Side-chain swaps in a nanobody designed against an alphaproteobacterial acyl carrier protein

Target acyl carrier protein: MSSLSNQVREILAQGQWLKRDLETLRDDADLYDAGLSSHDSVNLMLALEEAFDVEFPDALLKRRTFESIQAISSALSQLKIDAPVP

Starting nanobody, numbered sequentially along the chain: QLQLVESGGGLVQPGGSLRLSCEASGFIFNIPNMYWYRQAPGKQRELVAFIIFFDETKYADSVKGRFTISRDNAKNTVYLQMNSLRPEDTAIYYCAKTGRLFRERYVYWGKGTPVTVSS

Predicted structure:
Amino acid sequence: MSSLSNQVREILAQGQWLKRDLETLRDDADLYDAGLSSHDSVNLMLALEEAFDVEFPDALLKRRTFESIQAISSALSQLKIDAPVP
Amino acid sequence: QLQLVESGGGLVQPGGSLRLSCEASGFIFNIPNMYWYRQAPGKQRELVAFIIFFDETKYADSVKGRFTISRDNAKNTVYLQMNSLRPEDTAIYYCAKTGRLFRERYVYWGKGTPVTVSS
């Protein structure tokens, strides 16, 4: 869980979507309060799908899912991954 | 530039053990989804084990109870501990990483490390 939170932080850092220094934010801090726009939350979702090789189902495409590093990490942990066919 | 480098292969007697390592470099993120495959001479490459970003692991039936996958994110390294080795485990072992770009899945392969189990 803490390893996954660090990976999410790396993605947030690369996107530069927040107005606050990411290093000052707790995992439960509200990312929208930290400057994440609704538009940027879509870009965040796409970046997460690319990095973790996942597709978020419609049930998880809601504001609450992307509201904090903790929420993102929890959502990611629910997703299934199939090994690639060689 | 993305690189996966396997090491730890070699010649070992049946019943022996080896620990394979796969060090990732050039990735933007920690190593989220990592896979071990093997390819014996004349056979198709087959999945051996994998570990994903929430540390779930899976194993091929042929290696369950004998092989253990693990990782050290601080070193960007994934390990395959291989115990109770048999001649049929002889193969080139490859690590692999996956990701997506706009729904298109990609796989990066290492160069492989050979393992020979024989008397």
């Amino acid at each position: 869980m803490s390893s996954l939170s660090n990976q999410v932080r790396e993605i947030l850092a690369q996107g530069q979507w927040l107005k606050r220094d990411l290093e000052t934010l707790r995992d439960d801090a509200d990312l929208y309060d930290a400057g994440l726009s609704s538009h940027d939350s879509v870009n965040l979702m796409l970046a997460l799908e690319e990095a973790f090789d996942v597709e978020f189902p419609d049930a998880l495409l809601k504001r609450r899912t992307f509201e904090s590093i903790q929420a993102i990490s929890s959502a990611l942990s629910q997703l299934k991954i199939d090994a690639p066919v060689p | 530039q993305l690189q996966l480098v396997e090491s730890g292969g070699g010649l070992v007697q049946p019943g022996g053990s080896l620990r394979l390592s796969c060090e990732a470099s050039g990735f933007i993120f920690n190593i989220p989804n990592m896979y071990w495959y093997r390819q014996a001479p004349g056979k198709q490459r087959e999945l051996v084990a994998f570990i994903i970003f929430f540390d779930e692991t899976k194993y091929a039936d042929s290696v369950k109870g004998r092989f253990t996958i693990s990782r050290d994110n601080a070193k960007n390294t994934v390990y395959l501990q291989m115990n109770s080795l048999r001649p049929e485990d002889t193969a080139i072992y490859y690590c692999a990483k996956t990701g997506r770009l706009f729904r298109e899945r990609y796989v990066y392969w290492g160069k492989g490390t050979p393992v020979t189990v024989s008397s």

All structures and outcomes below were computed predictions, and none was tested by experiment.

1. Relative to the starting design, Thr98→His with Tyr106→Asn made the nanobody a far poorer predicted binder. In CDR3, Thr98 had hydrogen-bonded to target Asp53 and rested against target Pro84, while Tyr106 had only grazed target Glu50. The mutant could not be placed reliably on the target. A bulky imidazole may have crowded the space beside target Asp53, but the two swaps were not separated.

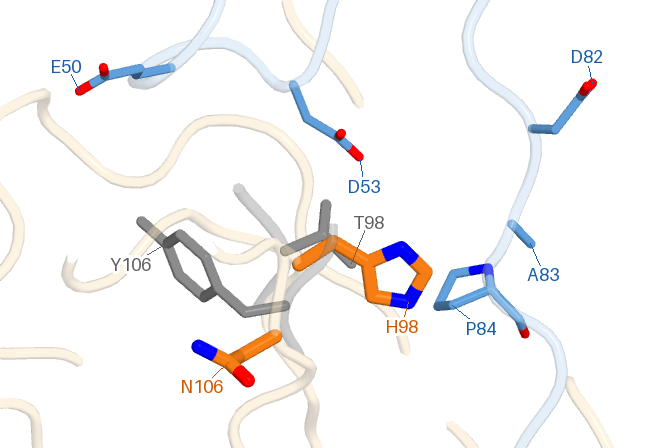
Thr98→His and Tyr106→Asn overlaid on the earlier pose, with old side chains gray, new ones orange, and target residues including Glu50, Asp53 and Pro84 blue. Dashes in these pictures mark polar contacts in a single prediction; the text goes by what most predictions agree on, which may be fewer bonds.

2. Ile28→Tyr and Arg105→Asn were modeled next, and appeared to impair binding severely. Ile28 in CDR1 had touched target Gln14. Arg105 in CDR3 had formed a salt bridge with target Asp53, a hydrogen bond to the backbone of target Asp82 and a contact with target Pro84. No dependable binding mode emerged, plausibly because a short, neutral asparagine could supply neither the reach nor the charge of arginine.

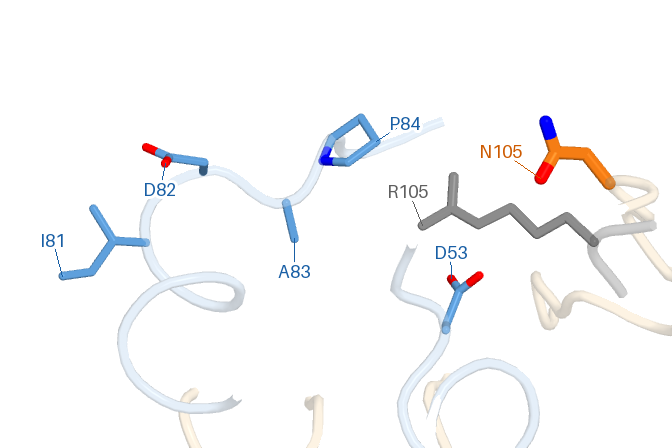
Arg105→Asn beside target Asp53, Asp82 and Pro84.

3. Against the target, Ile28→Thr with Pro32→Tyr made for a much worse predicted binder. These CDR1 residues had lain against target Gln14 and Phe52, respectively, and the position of the mutant was uncertain. Exchanging a compact, rigid proline for a large aromatic residue may have reshaped the loop. The starting design remained the current lead.

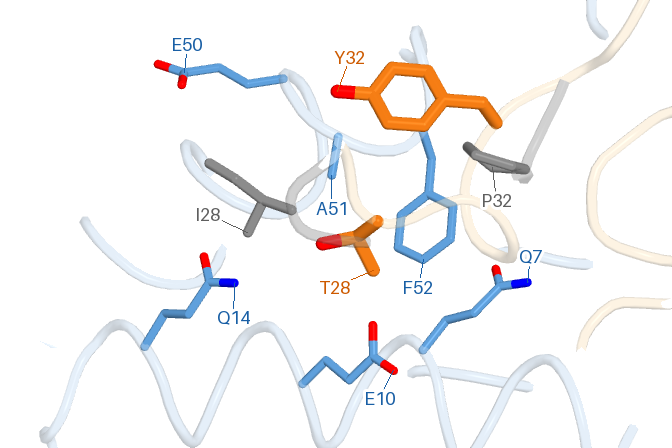
Pro32→Tyr and Ile28→Thr superimposed on the earlier pose, near target Gln14, Ala51 and Phe52.

4. The prediction for Ile52→Thr, Phe54→Ile and Thr98→Val was improved binding, and this mutant became the current lead. In CDR2, Thr52 kept the contact with target Ile81, while Ile54 only brushed target Leu4 and Ser77, where phenylalanine had packed against the serine. In CDR3, Val98 gave up the hydrogen bond to target Asp53 but fitted against both that residue and target Pro84. Binder Phe50 also gained a contact with target Ile81. Valine resembles threonine in shape, which suggested that position 98 did not need a hydroxyl, although no single swap could be credited.

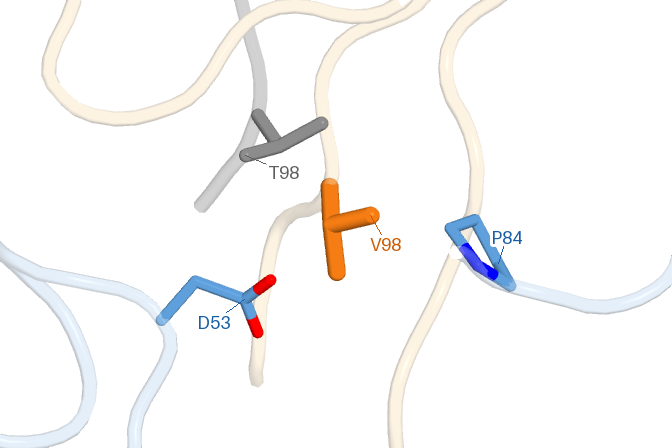
Thr98→Val with target Asp53 and Pro84.

5. For this binder, Tyr35→Met with the reversion Thr52→Ile was predicted to hinder binding greatly. Met35 in CDR1 still met target Ala83 and Pro84, and Ile52 still met target Ile81. Binder Arg105 lost its hydrogen bond to the backbone of target Asp82, while binder Lys58 gained a salt bridge to the same residue. These mixed changes did not explain so large a decline.

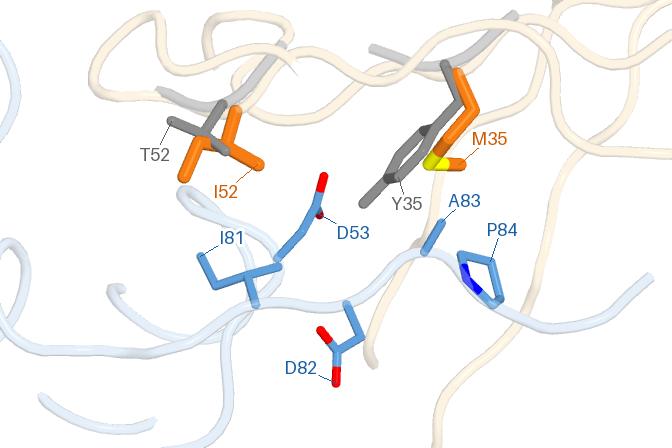
Tyr35→Met and Thr52→Ile alongside target Ile81, Asp82, Ala83 and Pro84.

6. Compared with the current lead, Thr52→Met with Phe53→Met gave a far poorer binder in the model. Thr52 had touched target Ile81, and its CDR2 neighbor Phe53 had occupied a hydrophobic patch formed by target Leu4, Phe52, Val54, Leu76 and Ile81. No convincing complex was obtained. A flexible methionine may have filled this patch less well than a flat ring, or the longer residue at position 52 may have interfered.

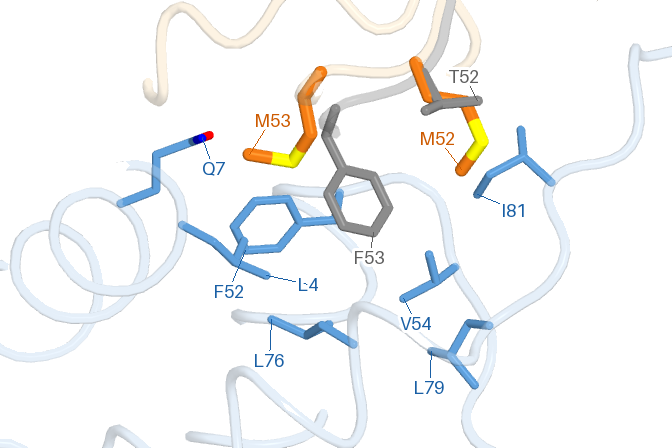
Phe53→Met and Thr52→Met laid onto the earlier pose, with target Leu4, Phe52, Val54, Leu76 and Ile81.

7. When modeled, Pro32→Asn with Asn33→Asp appeared to weaken binding sharply. In CDR1, Pro32 had leaned on target Phe52, while Asn33 had hydrogen-bonded to that residue's backbone and touched target Ile81. The mutant had no trustworthy placement. Aspartate lacks the amide donor of asparagine and would bring negative charge toward an acidic surface, either of which could have compounded the loss of proline's rigidity.

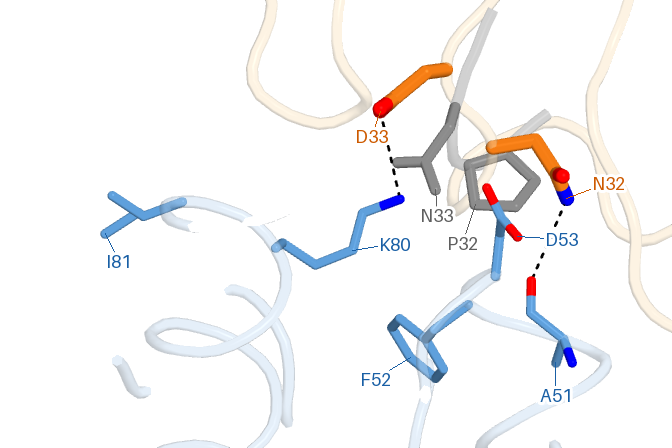
Asn33→Asp and Pro32→Asn near target Phe52, Asp53 and Ile81.

8. Phe50→Leu with Val107→Ile made for a better predicted binder, and both swaps were carried forward. Leu50 in CDR2 kept the contact with target Ala83 but released target Ile81. Ile107 in CDR3 reached target Pro86 as well as Pro84, as might be expected of a slightly larger aliphatic group beside proline rings. Elsewhere, binder Ile31, Ile54 and Arg105 gained packing against target Gln7, Ser77 and Pro84, respectively, while binder Pro32 and Arg100 lost some contacts. Fuller coverage of the target's C-terminal tail was one possible reason for the pair's gain.

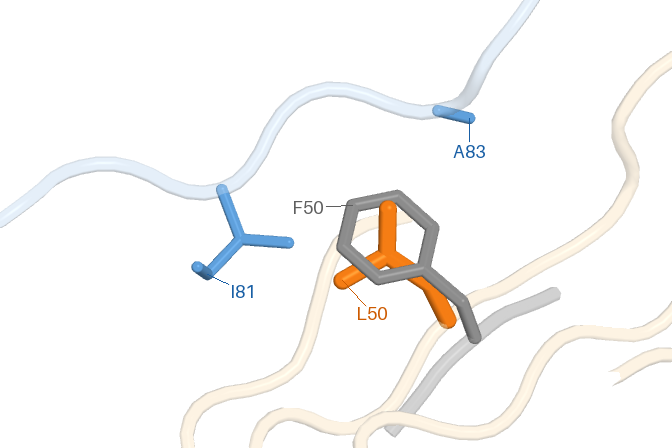
Phe50→Leu beside target Ile81 and Ala83.

9. Modeling of Phe53→Trp with Arg100→Thr indicated greatly impaired binding. Phe53 had sat in the hydrophobic patch, and Arg100 in CDR3 had touched target Glu50 and formed a salt bridge with target Asp53. The new contacts were too uncertain to assign. The indole may have been too large for the patch, and threonine removed a positive charge facing acidic residues.

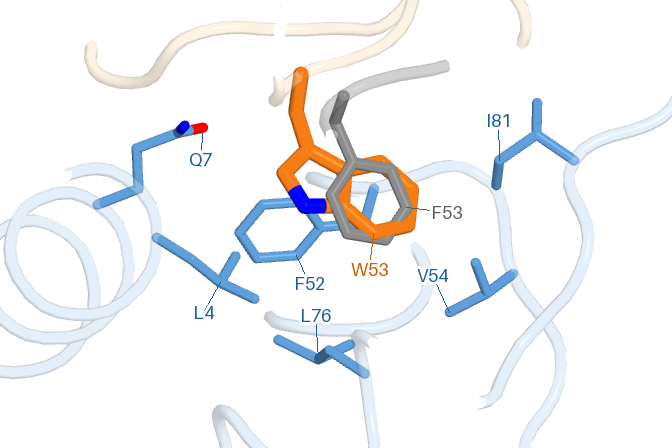
Phe53→Trp among target Leu4, Phe52, Val54, Leu76 and Ile81.

10. The CDR2 swaps Thr52→Tyr, Ile54→Asp and Lys58→Met strongly hindered predicted binding. Tyr52 traded packing against target Ile81 for a hydrogen bond to its backbone and a contact with target Lys80. Asp54 left target Ser77 to pair with the same lysine, and Met58 lost the salt bridge to target Asp82. Binder Asn33 and Phe53 also lost contact with target Ile81, as did binder Leu50 with target Ala83. The new polar contacts apparently did not make up for those surrendered.

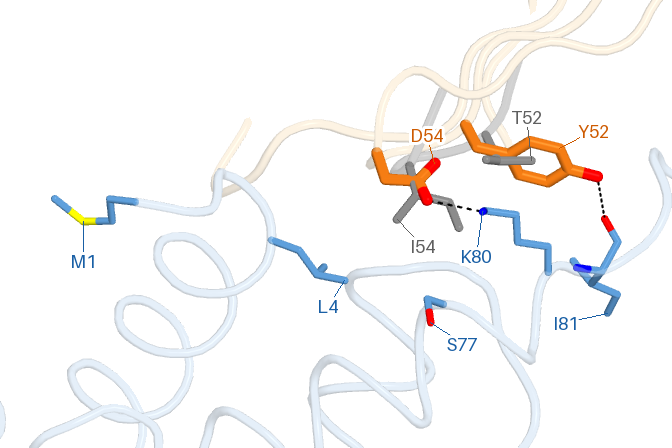
Thr52→Tyr and Ile54→Asp with target Ser77, Lys80 and Ile81.

11. Relative to the current lead, Phe29→His, Tyr35→His and Val98→Ile produced a far poorer predicted binder. Phe29 in CDR1 had only skimmed target Glu10, Ile11 and Gln14, whereas Tyr35 had covered target Ala83 and Pro84, and Val98 had met target Asp53 and Pro84. The model found no reliable arrangement for the mutant. A more polar ring at position 35 or extra bulk at position 98 could have disturbed the fit around the target's proline.

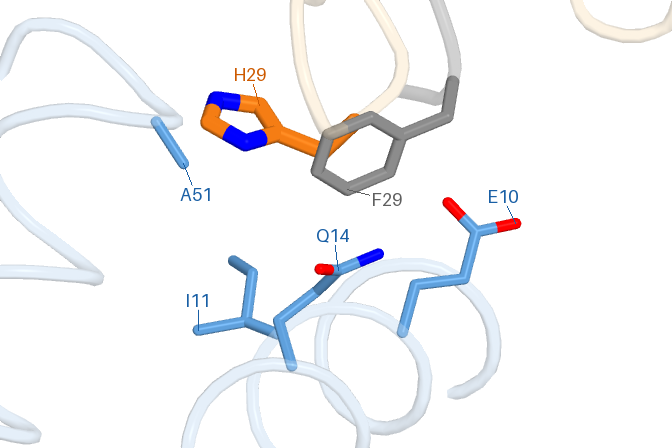
Phe29→His near target Glu10, Ile11, Gln14 and Ala51.

12. In the model, Ile28→Thr with Asn30→Ser appeared to leave binding essentially unaffected, and the current lead was retained. Neither residue at position 28 held a steady target contact. Asn30 in CDR1 had rested on target Gln7, whereas the smaller serine made only glancing contact with target Gln7, Glu10 and Ala51. Binder Arg100 gained contacts with target Val54, and binder Arg103 a salt bridge with target Glu49, without evident net benefit.

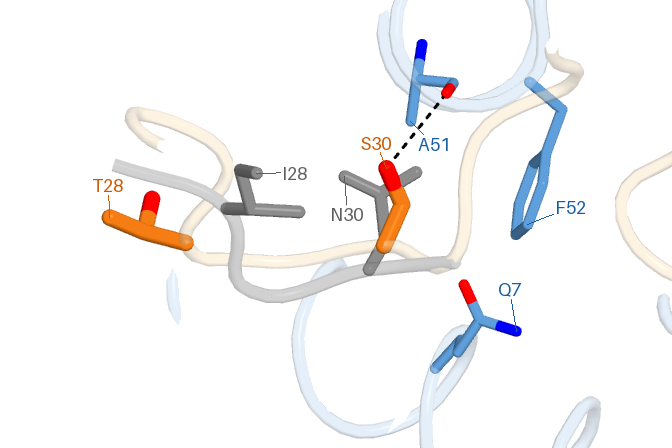
Asn30→Ser and Ile28→Thr with target Gln7, Ala51 and Phe52.

13. Against the target, Ile31→Tyr with Asn33→Tyr made for a much worse binder in the calculations. Ile31 in CDR1 had packed against target Gln7 and hydrogen-bonded to it through its own backbone, while Asn33 had engaged target Ile81 and the backbone of target Phe52. The mutant's orientation remained unresolved. Two large rings were probably difficult to accommodate where the loop ran so close to the target.

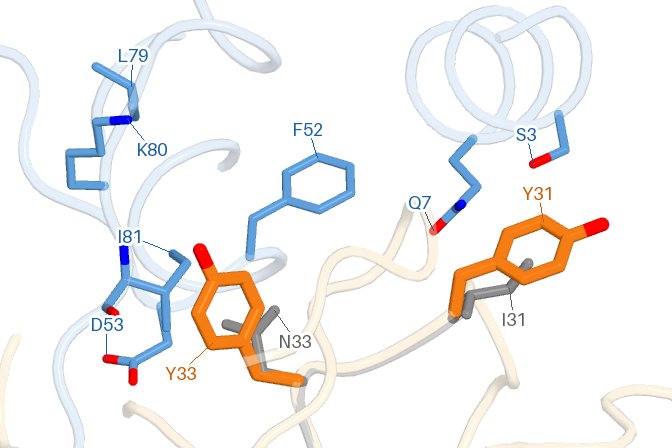
Asn33→Tyr and Ile31→Tyr overlaid on the earlier pose, beside target Gln7, Phe52 and Ile81.

14. The computed result for Tyr35→Val with Phe53→Tyr was severely impaired binding. Tyr35 had lain over target Ala83 and Pro84, and Phe53 in the hydrophobic patch, but no credible complex was found for the mutant. Valine may have been too short to cover the tail, and the added hydroxyl at position 53 may have been costly to bury among nonpolar side chains.

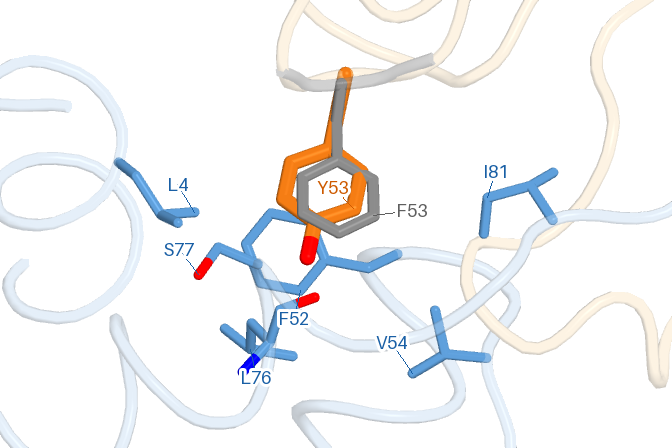
Phe53→Tyr superimposed on the earlier pose, with target Leu4, Phe52, Val54, Leu76 and Ile81.

15. For this binder, Asn30→Ser with Arg103→Lys was predicted to help binding, and the mutant became the current lead. Ser30 exchanged asparagine's contact with target Gln7 for a hydrogen bond to the backbone of target Ala51. In CDR3, Arg103 had lacked a steady partner, whereas Lys103 lay against target Glu55 and formed a salt bridge with it. Ser30 had brought no net gain in mutant 12, which pointed to the lysine or the combination, although Arg103→Lys was never examined alone.

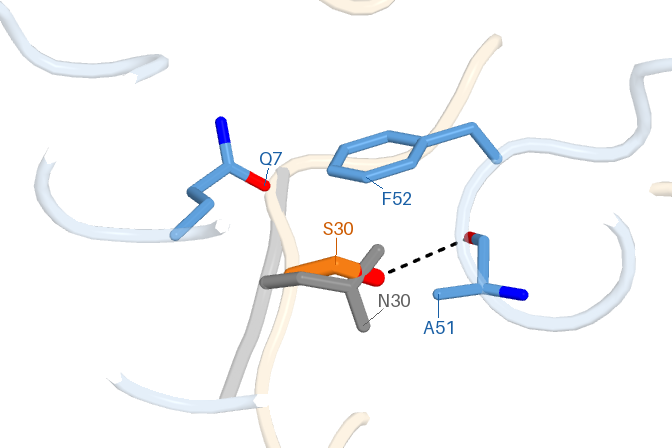
Asn30→Ser near target Gln7, Ala51 and Phe52.

16. Relative to the current lead, Ile28→Thr with Ile31→Val gave a roughly equivalent predicted binder, and neither swap was kept. Position 28 again had no stable target contact. Val31 preserved both the packing and the backbone hydrogen bond with target Gln7, suggesting that a slightly smaller branched side chain sufficed.

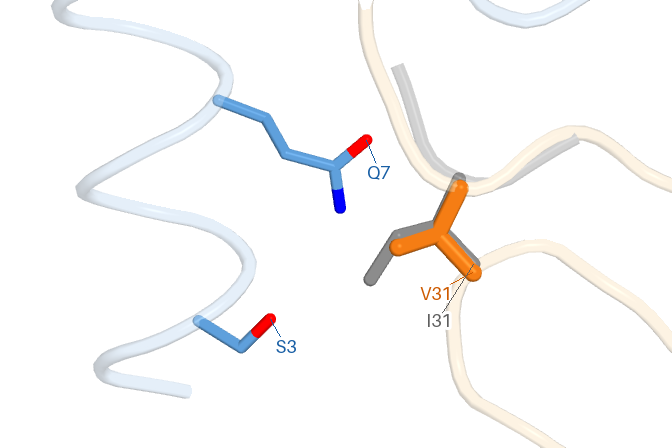
Ile31→Val beside target Ser3 and Gln7.

Mutant 15 was the best design overall, with a confidently modeled interface and far better predicted binding than the starting nanobody. It carried Asn30→Ser, Phe50→Leu, Ile52→Thr, Phe54→Ile, Thr98→Val, Arg103→Lys and Val107→Ile.

Final nanobody: QLQLVESGGGLVQPGGSLRLSCEASGFIFSIPNMYWYRQAPGKQRELVALITFIDETKYADSVKGRFTISRDNAKNTVYLQMNSLRPEDTAIYYCAKVGRLFKERYIYWGKGTPVTVSS

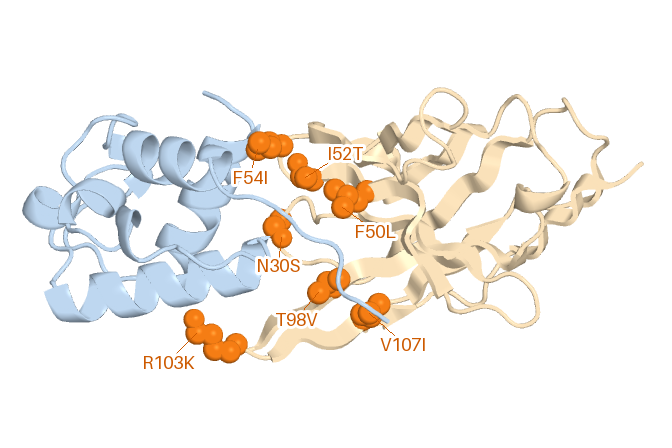
The whole final complex, with the target pale blue, the binder pale orange and side chains that differ from the start shown as orange spheres.

The predictions favored a binder that combined nonpolar packing with positive charge. Binder Phe53 filled the patch formed by target Leu4, Phe52, Val54, Leu76 and Ile81, flanked by the more compact Thr52 and Ile54. Target Ala83, Pro84 and Pro86 were covered by aromatic and aliphatic side chains, namely binder Tyr35, Leu50, Val98 and Ile107, with framework Tyr37, Leu47 and Trp109. Target Asp53 and Glu55 were matched by basic Arg100, Arg105 and Lys103 in CDR3. In CDR1, small polar Ser30 and Asn33 hydrogen-bonded to the target backbone, and either isoleucine or valine suited position 31.

The predictions disfavored mutants that replaced binder Phe53, Tyr35, Pro32 or Asn33, removed the charge of Arg100 or Arg105, or enlarged position 98 beyond valine. Each of those swaps came with others, so these cautions were inferences from combinations. Predicted gains came from sets of mostly modest swaps that left those central features in place.